The surface this nanobody covers lies mainly across two helices and the loops beside them. It belongs to the target, the UPF0235 protein DTO96_100854 from Betaproteobacteria. Nothing here is measured: the structures are predictions, and each effect is computed by comparing how their interfaces score.

Target sequence: MIYLQERGGDVWLQVHVQPGAKHTAWAGEYGERIKIRLNAPPVEGRANTALTVWLAQQFGCVARNVVVLKGELSRTKTVCFSGMAGQYEEMRDRIALALRG

Starting nanobody: EVQLVESGGGLVQAGDSLRLSCTASGRTLSITYMAWFRQAPGKEREFVSVISWLNKSTDYADSVRGRFSISADSAKNTVYLQMNSLKPEDTAVYYCAVRTIGIGGRLDDEDAYNHWGQGTQVTVSS

Folding the sequences together gives this model.
């Protein structure tokens, strides 16, 4: 899975974010990234917080361990899941389930 | 397409303990969180406890913290609510609920759960 990467003890997710949606959702593959439609206003701090909180909840991890590493001001972002390298395969499989249905 | 069956409700005296169970079937690999809610007569449904399906972390409403314990048996697709030191105020119908992959929102918000059991009655006499 090109957009989900192990980095040391962490997992990195390469995303393309589309803000202003009614409901946050996985929105398929978009180049070498995964697209997320995001229920957040197009205000920088709110979009990044909404994204990391929602992503933490997809994997049942604590929100403080999920941060935007790159692209804080961009629609193309790298999100880091701190300490989750041991769960890479399960995270991959859950994303695959989300995209199928 | 997740089905939930609660069991373990009943009539007990104040100070007693009771253990509720909720077994999930169907598309259970999609589950991200399982939670307990309760509804007393004439009141709105309120959050009780939640467990993360992936890493088993837990949280509780303040009114039950220290008395109730949520746990999971992943091999059986089952969560338990151990209720200790029961009070008449705990009298309610207890509902099991799940949230599946893709859904977000506050863990204590009933609208953020998309599959529900039919509920089990817990009655605590004084």
């Amino acid at each position: 899975m090109i957009y989900l990467q192990e980095r040391g003890g962490d997992v990195w997710l390469q995303v393309h974010v589309q803000p202003g949606a009614k409901h946050t959702a996985w929105a398929g593959e978009y180049g070498e990234r995964i697209k997320i439609r995001l229920n957040a206003p197009p205000v920088e701090g709110r979009a990044n917080t909404a994204l990391t909180v929602w992503l933490a909840q997809q994997f049942g991890c604590v929100a403080r361990n999920v941060v935007v590493l790159k692209g804080e001001l961009s629609r193309t972002k790298t999100v880091c899941f701190s300490g989750m390298a041991g769960q890479y395969e399960e995270m991959r499989d859950r994303i695959a389930l989300a995209l199928r249905g | 397409e997740v089905q939930l069956v609660e069991s373990g409700g009943g009539l007990v005296q104040a100070g007693d303990s009771l253990r509720l169970s909720c077994t999930a079937s169907g598309r259970t690999l999609s589950i991200t969180y399982m939670a307990w809610f309760r509804q007393a007569p004439g009141k709105e449904r309120e959050f009780v406890s939640v467990i993360s399906w992936l890493n088993k972390s837990t949280d509780y409403a303040d009114s039950v913290r220290g008395r109730f314990s949520i746990s999971a048996d992943s091999a059986k697709n089952t969560v338990y609510l151990q209720m200790n030191s029961l009070k008449p105020e705990d009298t309610a119908v207890y509902y099991c609920a799940v949230r599946t992959i893709g859904i977000g929102g506050r863990l204590d918000d009933e609208d953020a759960y998309n599959h529900w059991g039919q509920g089990t009655q817990v009655t605590v006499s004084s």

Residues are numbered sequentially along each chain, without an antibody numbering scheme. At the outset, the binder's CDR1 and CDR3 loops reach both the target helix bearing Q57 and Q58 and the one bearing R94, while CDR2 sits over target F59, G60, Q87 and E90. Every mutation is in the binder, and each trial is built on and compared with the current lead, initially the starting design.

What does L29→D do in CDR1? The leucine only grazes target R94 and L97. The predicted effect is strongly negative, and the variant has no reliable docked position. An acid near an arginine might seem attractive, but there are no trustworthy contacts to show why it fares poorly in this design.

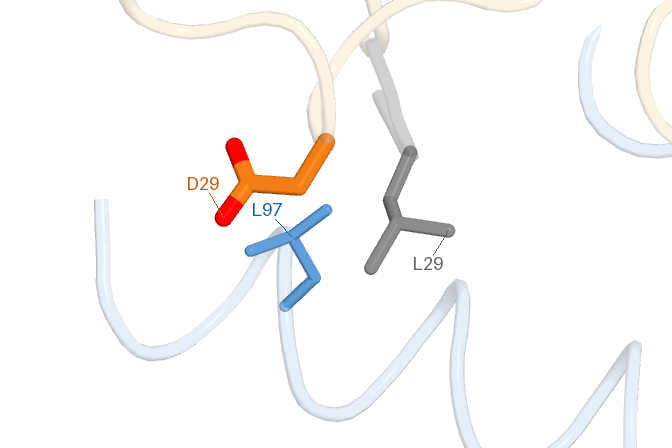
L29→D near target L97, with the old side chain gray, the new one orange and the target blue. Dashes in these pictures mark polar contacts in a single prediction; some don't hold up in repeat predictions, and the text doesn't count them.

How does L29→F + Y33→F + W53→N compare? Binder L29 brushes target R94 and L97, Y33 rests against target Q57 and G60, and W53 in CDR2 lightly touches target R94. The variant is far inferior by the score and cannot be placed with confidence. A larger side chain, a missing hydroxyl and a lost indole ring arrive together, so their effects cannot be separated.

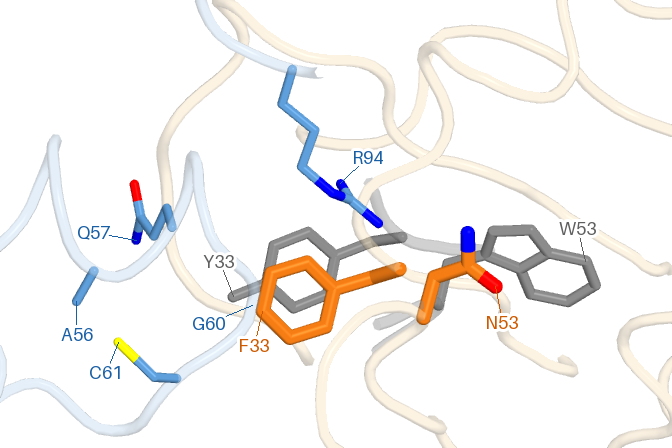
Y33→F and W53→N with target Q57, G60 and R94.

What follows from L29→N + G105→D? Besides the lightly engaged leucine, this changes a CDR3 glycine whose backbone hydrogen-bonds to target Q57. The predicted effect is large and negative, with no dependable pose. Glycine allows backbone shapes that other residues resist, so aspartate may disturb that bond, though the mutation at 29 could also be responsible.

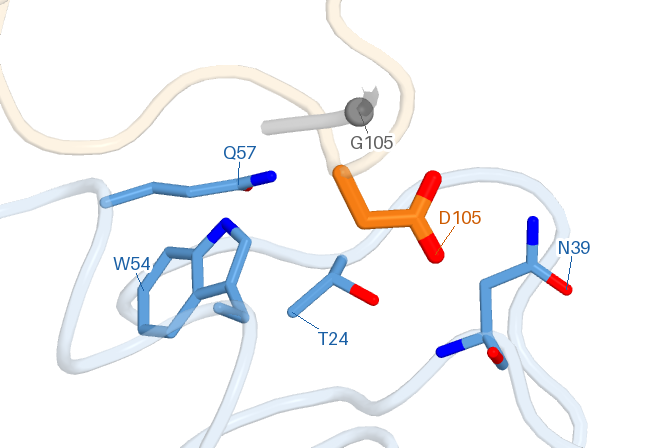
G105→D with target T24, W54 and Q57.

Does S57→N matter? This CDR2 serine makes only glancing contact with target G60. The variant is superior by the score and becomes the current lead. Asparagine still skims target G60 and now reaches V62 as well. Its longer polar side chain may suit the exposed target loop, although such faint contacts hardly explain the gain.

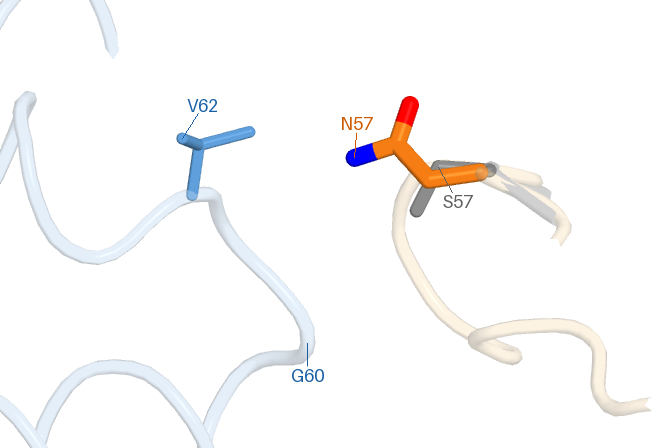
S57→N beside target G60 and V62.

What happens with T32→V + L107→Y + A112→G? Binder T32 in CDR1 lies against target Q58, while the two CDR3 residues have no consistent contact with the target. The predicted effect is positive, and all three mutations are carried forward. V32 packs against both target Q58 and F59, and binder Y107 and G112 remain without steady contacts. Elsewhere, the backbone of binder L29 gains a hydrogen bond to target R94, and binder L54 packs against that arginine too. Binder Y33 loses its packing with target Q57, and binder G102 its bond to target W54. Trading a hydroxyl for a methyl plausibly suits the nearby phenylalanine, but valine is not tested alone.

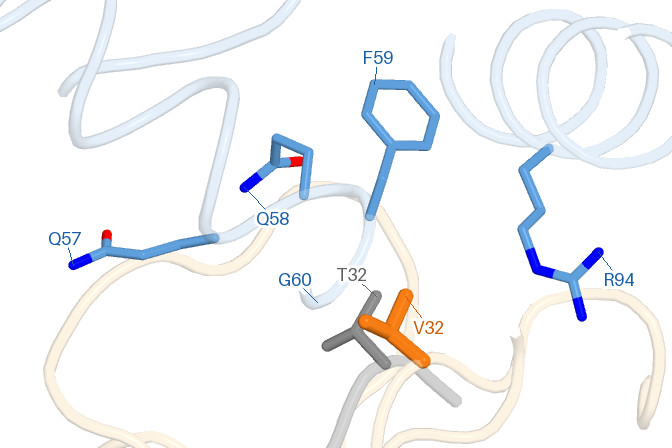
T32→V with target Q58, F59 and R94.

How does the design respond to R27→F? The CDR1 arginine is at the fringe of the site, just touching target L97. By the score the variant is far inferior, and its placement is uncertain. So little contact does not account for the loss; the arginine may matter through its charge or the shape of its loop.

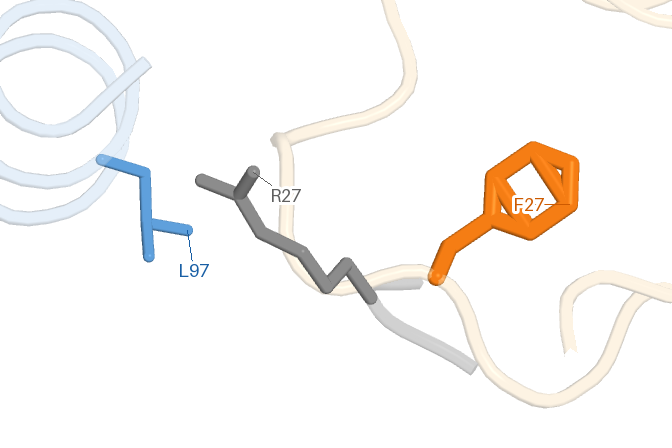
R27→F near target L97.

What is the effect of L54→F + I101→S + G104→R? Binder L54 in CDR2 packs against target Q87, E90 and R94. In CDR3, I101 nestles among target W26, Q58, R94 and A98, and G104 skims target W54, Q57 and Q58. The predicted effect is strongly negative, and no convincing complex emerges. Serine gives up most of isoleucine's nonpolar surface, while the other two mutations add bulk. Any of these could contribute.

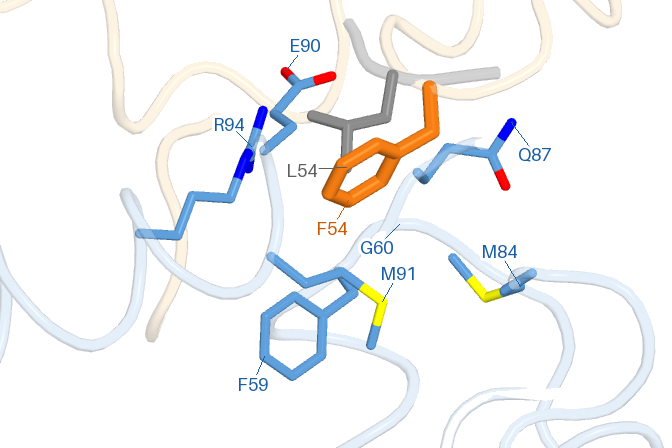
L54→F with target F59, Q87, E90 and R94.

How does L54→A + N55→F fare? The leucine lies on target Q87, E90 and R94, and its neighbor N55 hydrogen-bonds to the backbone of target G60. This pair is inferior by the score, and by a wide margin. A54 only grazes the leucine's former partners and target F59. F55 spreads over target F59, G60, C61, M84 and Q87, but its ring cannot replace the hydrogen bond, and binder L29 also loses its bond to target R94. The new packing apparently fails to repay the combined losses.

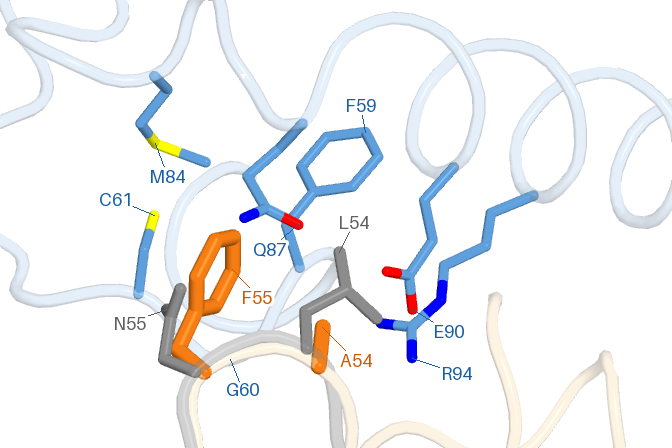
L54→A and N55→F with target F59, G60, M84 and E90.

What does G105→I do by itself? The glycine's backbone hydrogen-bonds to target Q57. The predicted effect is sharply negative, leaving no reliable pose. A branched side chain probably crowds the contact or restricts the backbone. Either explanation would also fit the earlier variant carrying aspartate here.

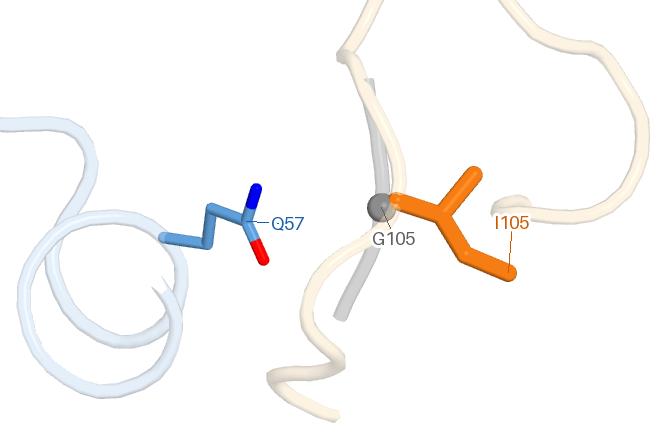
G105→I near target Q57, with the variant laid onto the earlier design's pose.

Where does S52→D + L54→W + I101→L leave the design? Binder S52 sits against target G60, L54 against target Q87, E90 and R94, and I101 against target W26, Q58, R94 and A98. The variant is far inferior by the score and does not dock convincingly. Aspartate may be repelled by nearby backbone oxygens, tryptophan may be too large, or leucine may have the wrong shape; this trial cannot distinguish them.

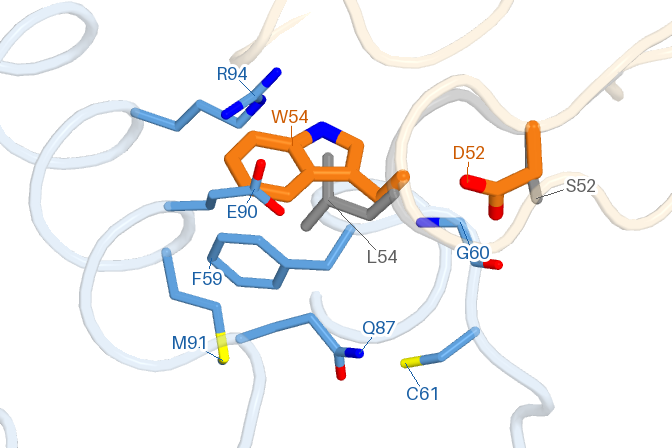
S52→D and L54→W with target F59, G60, E90 and R94, the variant laid onto the earlier design's pose.

What about L54→F alone? The leucine's partners are still target Q87, E90 and R94. The predicted effect is negative. Phenylalanine keeps target E90 and R94, leaves Q87 and reaches F59, M84 and M91, so touching more residues does not guarantee a better fit. The rigid ring may sit less comfortably than leucine. A preference for medium size would also fit the alanine and tryptophan variants, though both carry other mutations.

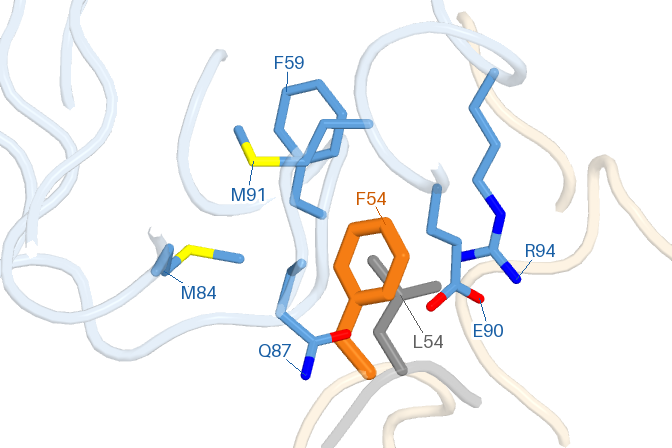
L54→F with target F59, M84, E90, M91 and R94.

What comes of Y33→W + N55→T? The tyrosine rests on target G60, and the asparagine hydrogen-bonds to that glycine's backbone. The pair is superior by the score and joins the current lead. W33 keeps the packing and adds a hydrogen bond to the backbone of target Q57. T55 preserves the bond to target G60 while packing against G60 and M84. Binder N57 now bonds to the target G60 backbone too, although binder V32 loses its packing with target F59, and binder L54 with target Q87. Both new side chains combine a hydrogen-bond donor with nonpolar surface, which probably suits the exposed backbone at this helix end. The credit belongs to the pair.

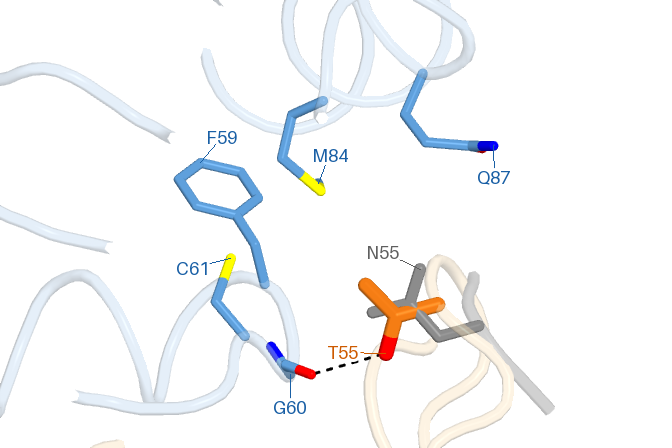
N55→T with target F59, G60 and M84.

How does L29→D + I103→V + G104→D compare? The backbone of binder L29 bonds to target R94, that of I103 bonds to target Q58, and G104 lightly touches target W54, Q57 and Q58. The predicted effect is negative. D29 and V103 keep their backbone bonds, while D104 grazes target T24 and W54. Binder G105 loses its bond to target Q57, and binder T55 its packing with target G60. A shift in CDR3 is a possible cause.

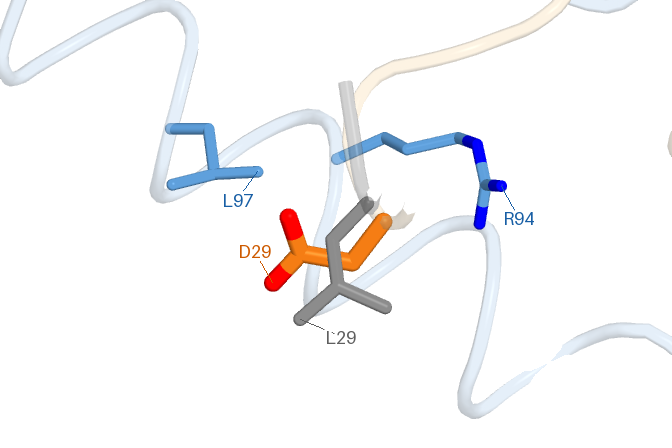
L29→D with target R94 and L97.

What does I103→V + G104→D give with binder L29 retained? Again the isoleucine bonds to target Q58 through its backbone, and the glycine skims target W54, Q57 and Q58. By the score, this variant is far inferior to the current lead. V103 keeps its bond, D104 forms one with target W54, and binder W33 gains packing with target Q57. Yet the bond from binder G105 to target Q57 disappears again, and the additions evidently do not compensate. The milder loss in the previous trial suggests that D29 can help in this setting.

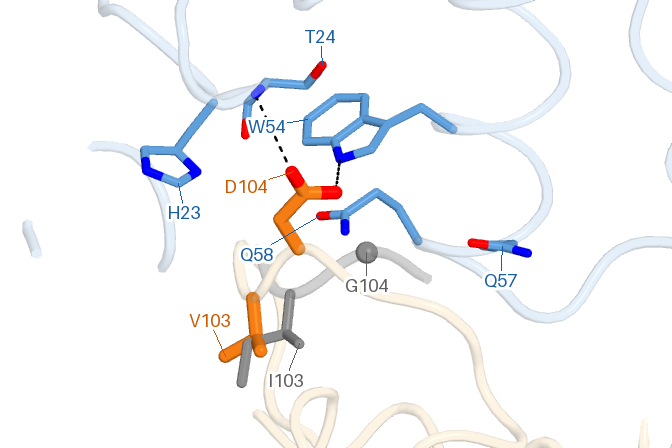
I103→V and G104→D with target W54, Q57 and Q58.

What is the result of L29→D + R99→Q + I103→V? Binder L29 and I103 make backbone bonds to target R94 and Q58 respectively. R99 in CDR3, which hydrogen-bonds to target Q57 in the starting design, only brushes it in the current lead. The predicted effect is large and negative. V103 retains its bond and Q99 still brushes target Q57, but D29 merely grazes target R94 and L97. Binder T55 slides from target G60 to C61, binder N57 loses its bond to target G60, and packing with target F59 passes from binder I101 to V32. Changes across all three loops suggest that the binder has shifted, with no single mutation clearly responsible.

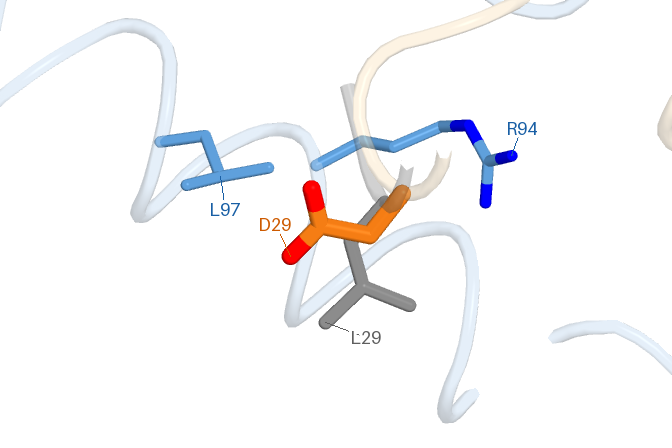
L29→D beside target R94 and L97.

What does G104→D do alone? The glycine makes only light contact with target W54, Q57 and Q58. The variant is inferior by the score, and greatly so. D104 grazes target T24 and W54, and binder T55 no longer packs on target G60. As in both earlier variants with D104, binder G105 loses its bond to target Q57. Glycine at 104 probably lets the loop bend so that its neighbor can make that bond.

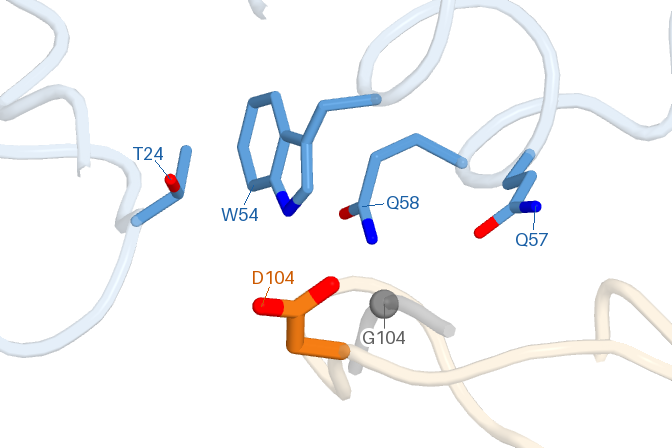
G104→D with target T24, W54, Q57 and Q58.

How does L29→D + S52→G turn out? The leucine's backbone bonds to target R94, while the serine both packs against target G60 and bonds to its backbone. The predicted effect is about neutral, and the current lead stays. D29 preserves the backbone bond and packs against target L97. G52 has no steady contact, and binder L54 loses its packing with target F59. The two mutations may offset each other, or both may matter little. Given its large cost in the starting design, aspartate at 29 seems to depend on the rest of the binder.

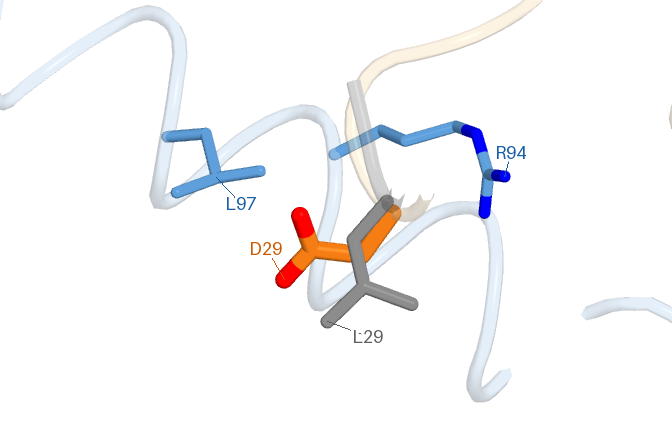
L29→D alongside target R94 and L97.

What does I103→V do without other mutations? The isoleucine contacts target Q58 through a backbone hydrogen bond. The predicted effect is negative. Valine keeps that bond, as it does in the combined variants, so the contacts do not explain the loss. The extra carbon of isoleucine may help support the loop.

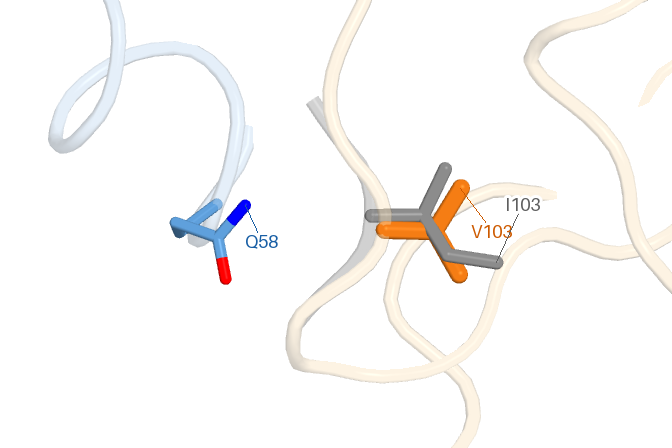
I103→V beside target Q58.

The best design overall carries T32→V + Y33→W + N55→T + S57→N + L107→Y + A112→G. It is far superior to the starting nanobody by the score, and its interface is predicted with confidence.

Final nanobody: EVQLVESGGGLVQAGDSLRLSCTASGRTLSIVWMAWFRQAPGKEREFVSVISWLTKNTDYADSVRGRFSISADSAKNTVYLQMNSLKPEDTAVYYCAVRTIGIGGRYDDEDGYNHWGQGTQVTVSS

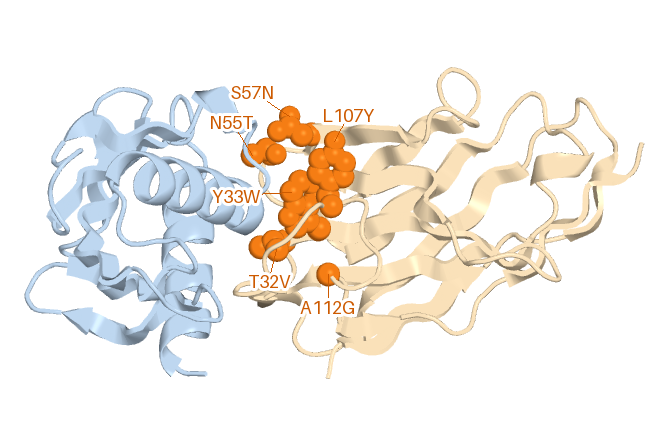
The whole final complex, with the target pale blue, the binder pale orange and the side chains that differ from the start as orange spheres.

For this target, the predictions favor hydrogen bonding around the end of the first helix, supported by well-fitted nonpolar side chains. The backbone of target G60 takes bonds from small polar residues, binder S52, T55 and N57, though the serine can go when D29 comes with it. Binder W33 covers that glycine and bonds to the backbone of target Q57, while V32 rests on target Q58. Between the helices, the predictions favor medium-sized aliphatic residues: binder L54 against target F59, E90 and R94, and binder I101 against target W26, Q58, F59, R94 and A98.

The binder's own backbone supplies the remaining bonds, from L29 and I31 to target R94, from G102 and I103 to target Q58, and from G105 to target Q57. The predictions favor keeping isoleucine at binder position 103, glycine at 104 and 105, and arginine at 27. They argue against phenylalanine at 27 or 54, valine at 103, aspartate at 104 and isoleucine at 105, and support aspartate at 29 only in some backgrounds. Even a residue that scarcely meets the target can be costly to replace in these predictions, perhaps because it positions the residues that do.